Biochemist: What surface does this 63-residue minibinder cover on the LuxR C-terminal-related transcriptional regulator from uncultured Acetatifactor sp.?

Target, possibly a single domain: MADIKVMLADGHALVRAGVRRLLEEDEEIEVSEEARDGMECLDRMCAFAGGNEGFRILLLEIGLGMTDGLQVLKKAKETLPGMKVMFLTGREDSECLARAMEMGADGYLSKDCDISELKTAIRTILYGKTYIQTRLKPLLRRREAESFGGDGSCRRRWESLTAREREVLAQVAEGMLNKEIAFSLNISEQTVKNHLSSIFRKLDVTDRTQAAILAIRESE

Starting binder: SERERIRRALKKRIAKYERILQAYLDGDENPFADDPKGNGPKTPKEALKRLIFNLMLLDVAEQ

Structural biologist: Its two helices cover the target from His12 to Leu22, the loop around Asp112, and stretches near Glu174 and Ile216. All structures and outcomes here are computed rather than measured, so real binding may differ. Each trial alters the template, meaning the best design so far.

Biochemist: What does leucine in place of Pro44 do?

Structural biologist: It scores far below the template. Proline, in the binder's second helix, only grazes target Arg21. The variant cannot be placed reliably, so contacts offer no explanation.

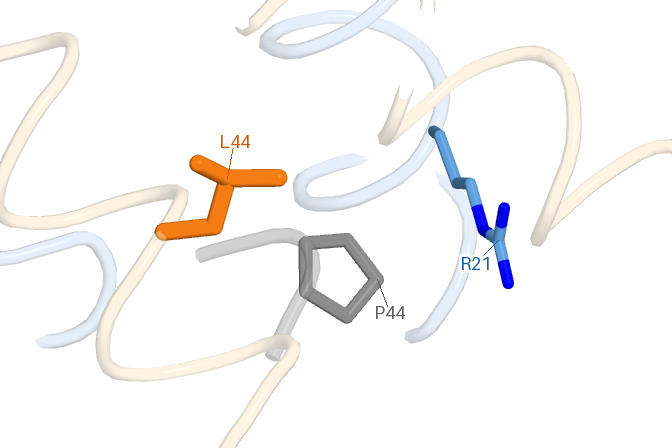
Leucine in place of Pro44, overlaid on the earlier pose near target Arg21, with old side chain gray, new orange and target blue. Here and below, any dashes link polar atoms that lie close in one sampled model; a bond that most other predictions lack is treated as absent in the text.

Biochemist: And alanine in place of Leu51?

Structural biologist: That is expected to hurt greatly. Leucine rests against target Val15, and alanine probably leaves a hydrophobic gap, though its pose is uncertain.

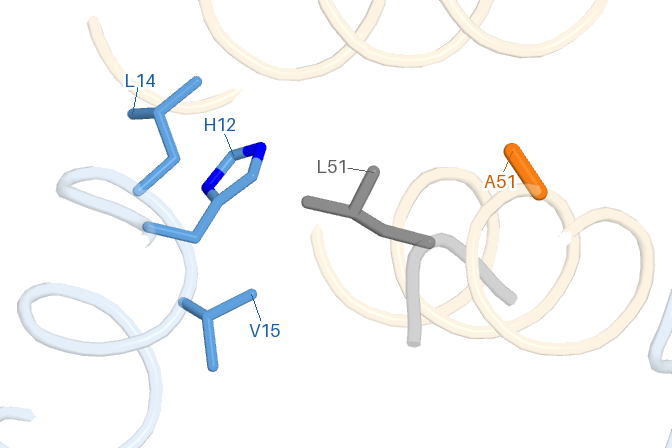
Alanine in place of Leu51, overlaid near target His12, Leu14 and Val15.

Biochemist: Isoleucine in place of both Glu46 and Val60?

Structural biologist: The pair is predicted to impair binding severely. Glu46 lies near the target's like-charged Glu180, and Val60 against its Thr209. Removing repulsion sounds useful, but no dependable pose emerges, and neither substitution can be singled out.

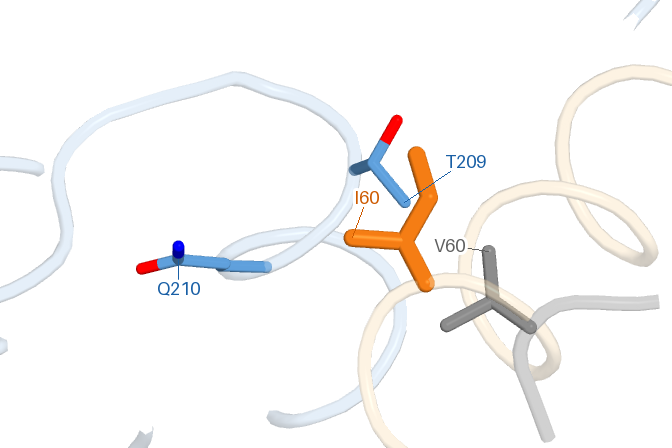
Isoleucine in place of Val60, overlaid near target Thr209 and Gln210.

Biochemist: What about asparagine in place of Lys49?

Structural biologist: It scores below the template. Asparagine trades a hydrogen bond to the target's backbone at Asp112 for one at Gly175. Losing lysine's salt bridge to target Asp114 is the likely cost.

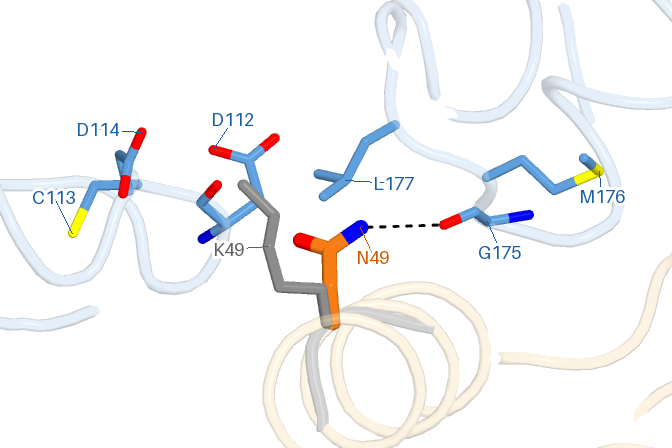
Asparagine in place of Lys49, with target Asp112, Asp114 and Gly175.

Biochemist: Aspartate in place of both Glu18 and Ile52?

Structural biologist: This is expected to hurt badly. Glu18, in the first helix, hydrogen-bonds to target His12, while Ile52 nestles against target Val15, Lys111 and Asp112. The new arrangement is unclear, but burying a charge at 52 could be costly.

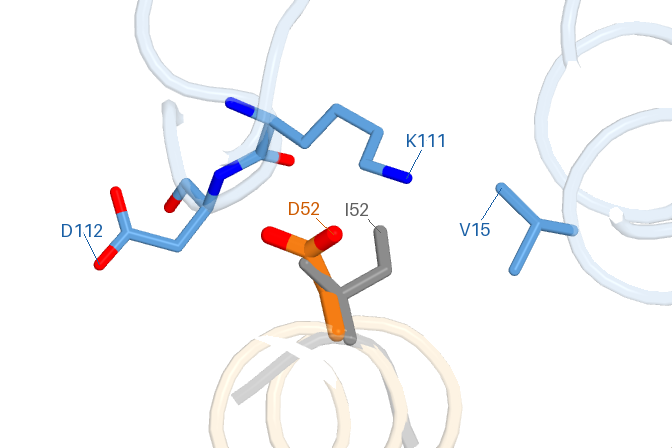
Aspartate in place of Ile52, overlaid near target Val15, Lys111 and Asp112.

Biochemist: And arginine in place of Ile52, alone?

Structural biologist: It scores far lower. The binder sits differently, and arginine finds no lasting partner, suggesting that isoleucine's niche cannot hold a long, charged chain.

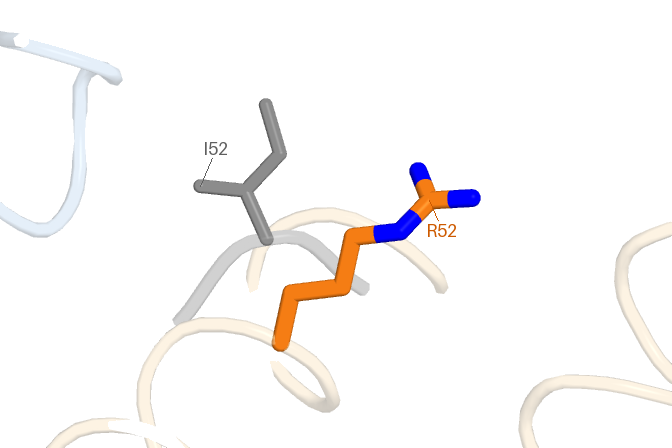
Arginine in place of Ile52, with the old binder overlaid on the new pose.

Biochemist: Methionine in place of Glu18, with threonine in place of Ile52?

Structural biologist: Predicted binding is sharply impaired. There is no trustworthy pose, but methionine probably forfeits the hydrogen bond to target His12, and threonine offers target Val15 less hydrophobic surface.

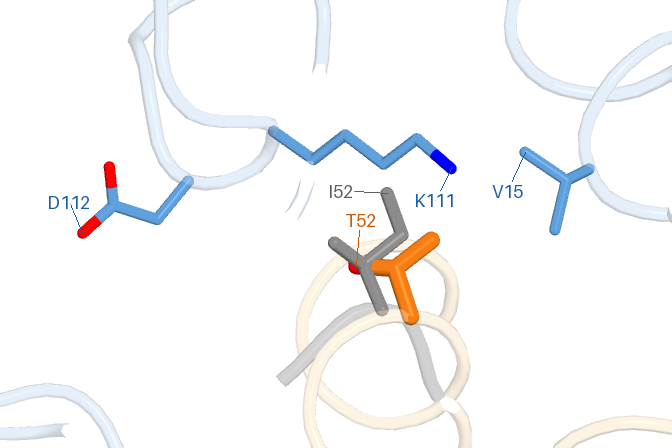
Threonine in place of Ile52, with target Val15, Lys111 and Asp112.

Biochemist: Valine in place of Ile6, and leucine in place of Ala61?

Structural biologist: They score about level with the template. Valine keeps the first helix's contacts with target Ile216 and Arg217. Ala61 only brushes target Ile213, and leucine gains no consistent contact.

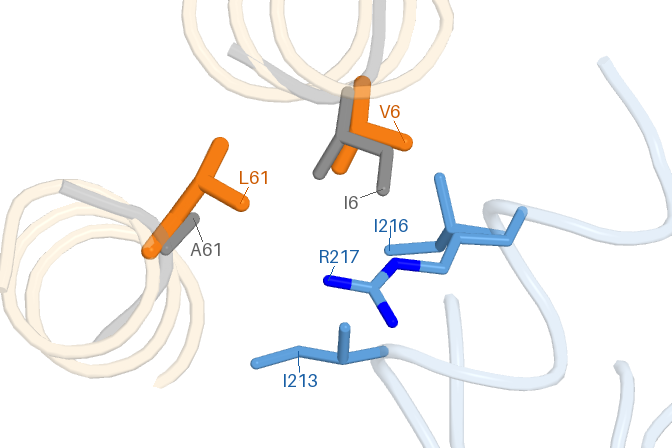
Valine in place of Ile6 and leucine in place of Ala61, with target Ile213, Ile216 and Arg217.

Biochemist: Aspartate in place of Asn39, and valine in place of Ala61?

Structural biologist: These are expected to help, and both enter the template. The contacts hardly explain why: loop residue 39 gives up target Met176 and a hydrogen bond to Ser184, while valine merely skims target Ile213. Elsewhere, binder Lys45 and Met56 gain packing and Val60 loses some.

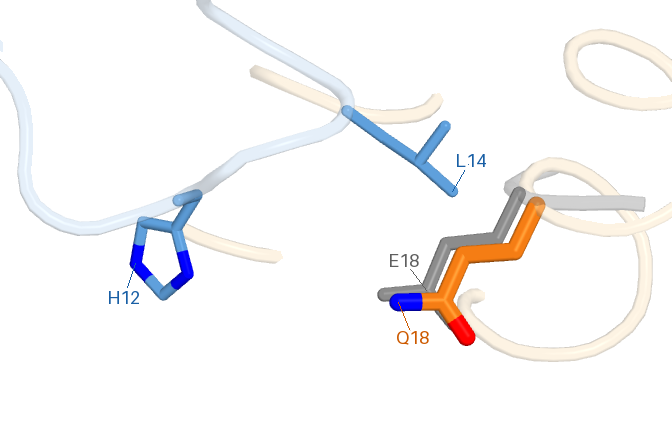
Glutamine in place of Glu18, with target His12 and Leu14.

Biochemist: Before carrying that pair forward, how does glutamine in place of both Glu18 and Glu46 fare? That trial comes just ahead of it, on the starting binder.

Structural biologist: It scores far below that template. The glutamates lie by target His12 and Glu180 respectively. Glutamine keeps their size, hinting that charge matters at one or both, but the pose is unreliable. Only Asp39 and Val61 carry forward.

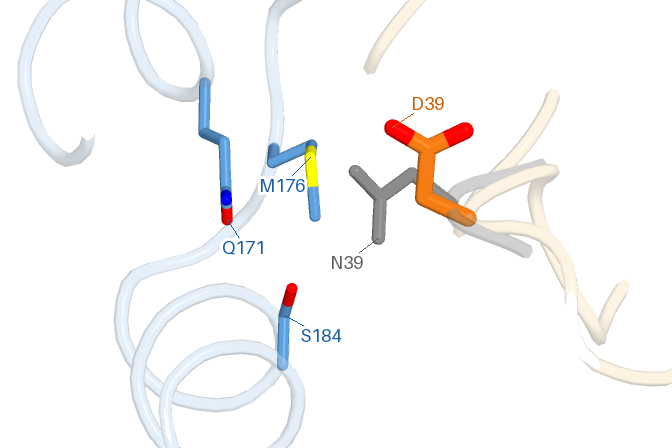
Aspartate in place of Asn39, with target Gln171, Met176 and Ser184.

Biochemist: What does arginine in place of Ile6 do?

Structural biologist: It is predicted to improve binding, and is kept. On the target, it retains Ile216, exchanges Arg217 for Ala173, and hydrogen-bonds to Ser219. Its long stem plausibly preserves packing while its tip reaches a polar partner.

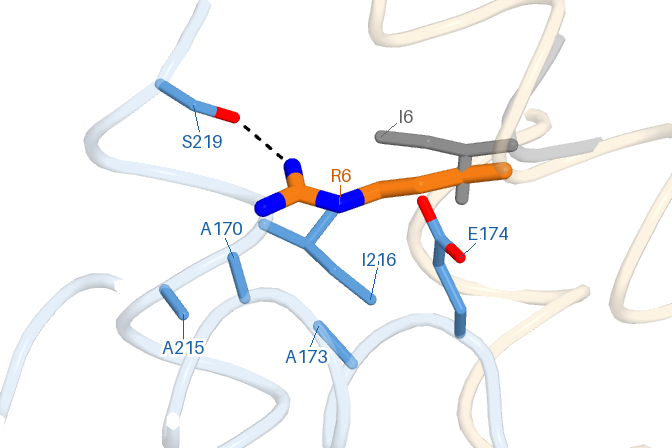
Arginine in place of Ile6, overlaid in the new pose near target Ala173, Ile216 and Ser219.

Biochemist: Valine in place of Asp39, with histidine in place of Ile52?

Structural biologist: That scores far below the template. Valine meets target Lys179, Glu180 and Phe183, where aspartate only grazes Leu177. Histidine keeps target Val15 and Lys111 and bonds to the latter's backbone, but loses Asp112. The other trials at 52 make histidine the likelier cause.

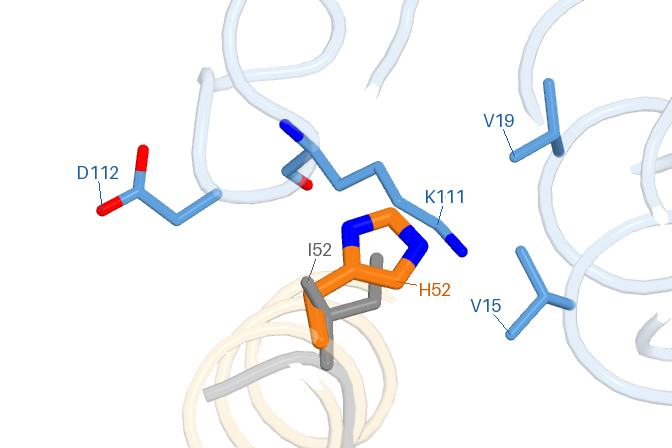
Histidine in place of Ile52, with target Val15, Lys111 and Asp112.

Biochemist: Leucine in place of Ala9, and isoleucine in place of Glu18?

Structural biologist: Together they are expected to hurt greatly. Leucine leans on target Glu174, which alanine scarcely reaches. Isoleucine keeps target Leu14 but loses His12, and that missing hydrogen bond may outweigh the added packing.

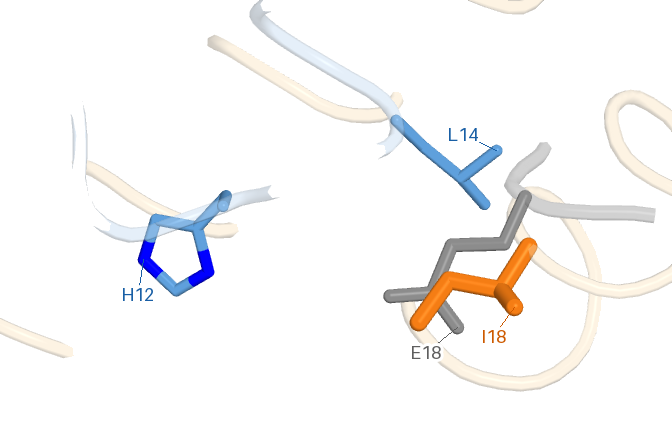
Isoleucine in place of Glu18, with target His12 and Leu14.

Biochemist: Leucine in place of Pro44, with glutamate in place of Lys45?

Structural biologist: This scores above the template and replaces it. Leucine lies across target Gly18, Arg21 and Leu22, well beyond proline's reach. Glutamate keeps target Leu22 and Ile115 and hydrogen-bonds to the latter's backbone, despite like-charged Asp114 nearby. Leucine alone scores far below the starting binder, so any benefit apparently depends on Glu45 or the intervening substitutions.

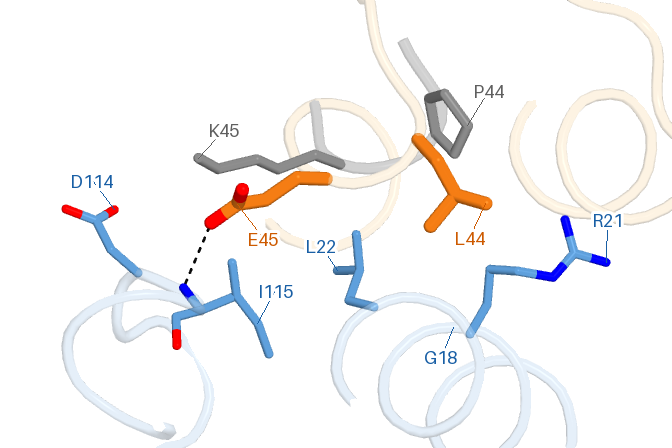
Leucine in place of Pro44 and glutamate in place of Lys45, with target Gly18, Arg21, Leu22, Asp114 and Ile115.

Biochemist: Threonine in place of Phe53, and glutamine in place of Leu55?

Structural biologist: Little change is predicted, and the template stays. Phenylalanine's packing against target Gly175, Arg208, Thr209 and Ala212 gives way to a possibly compensating hydrogen bond with Asp112. Glutamine largely loses leucine's contact with target His12.

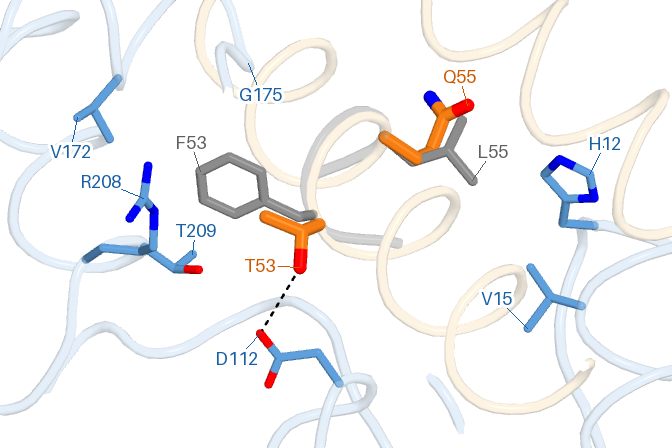
Threonine in place of Phe53 and glutamine in place of Leu55, with target His12, Asp112, Gly175 and Thr209.

Biochemist: Which design is best overall?

Structural biologist: The one carrying Arg6, Asp39, Leu44, Glu45 and Val61, which scores far above the start: SERERRRRALKKRIAKYERILQAYLDGDENPFADDPKGDGPKTLEEALKRLIFNLMLLDVVEQ

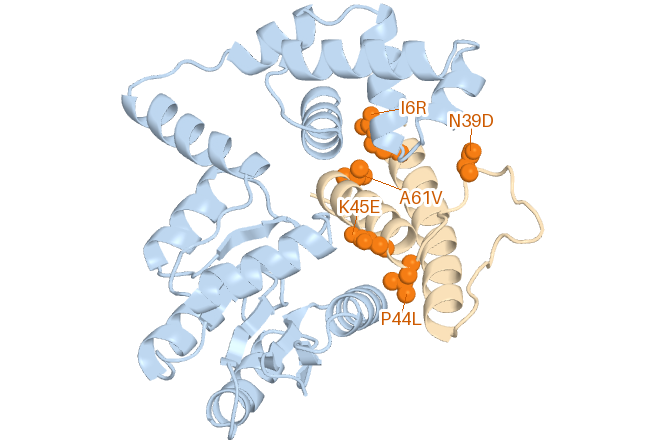
The final complex, target pale blue and binder pale orange, with substituted side chains as orange spheres.

Biochemist: So what does this target want?

Structural biologist: The predictions favor hydrophobic Leu51 and Ile52 against target Val15, positive Lys49 beside target Asp114, and probably Glu18 at target His12, though it never changes alone. They also favor Arg6 reaching target Ser219, and Leu44 together with Glu45. Binder positions 53 and 55 tolerate a polar pair. Avoid shrinking Leu51, neutralizing Lys49, replacing Glu18, or putting polar or charged side chains at 52.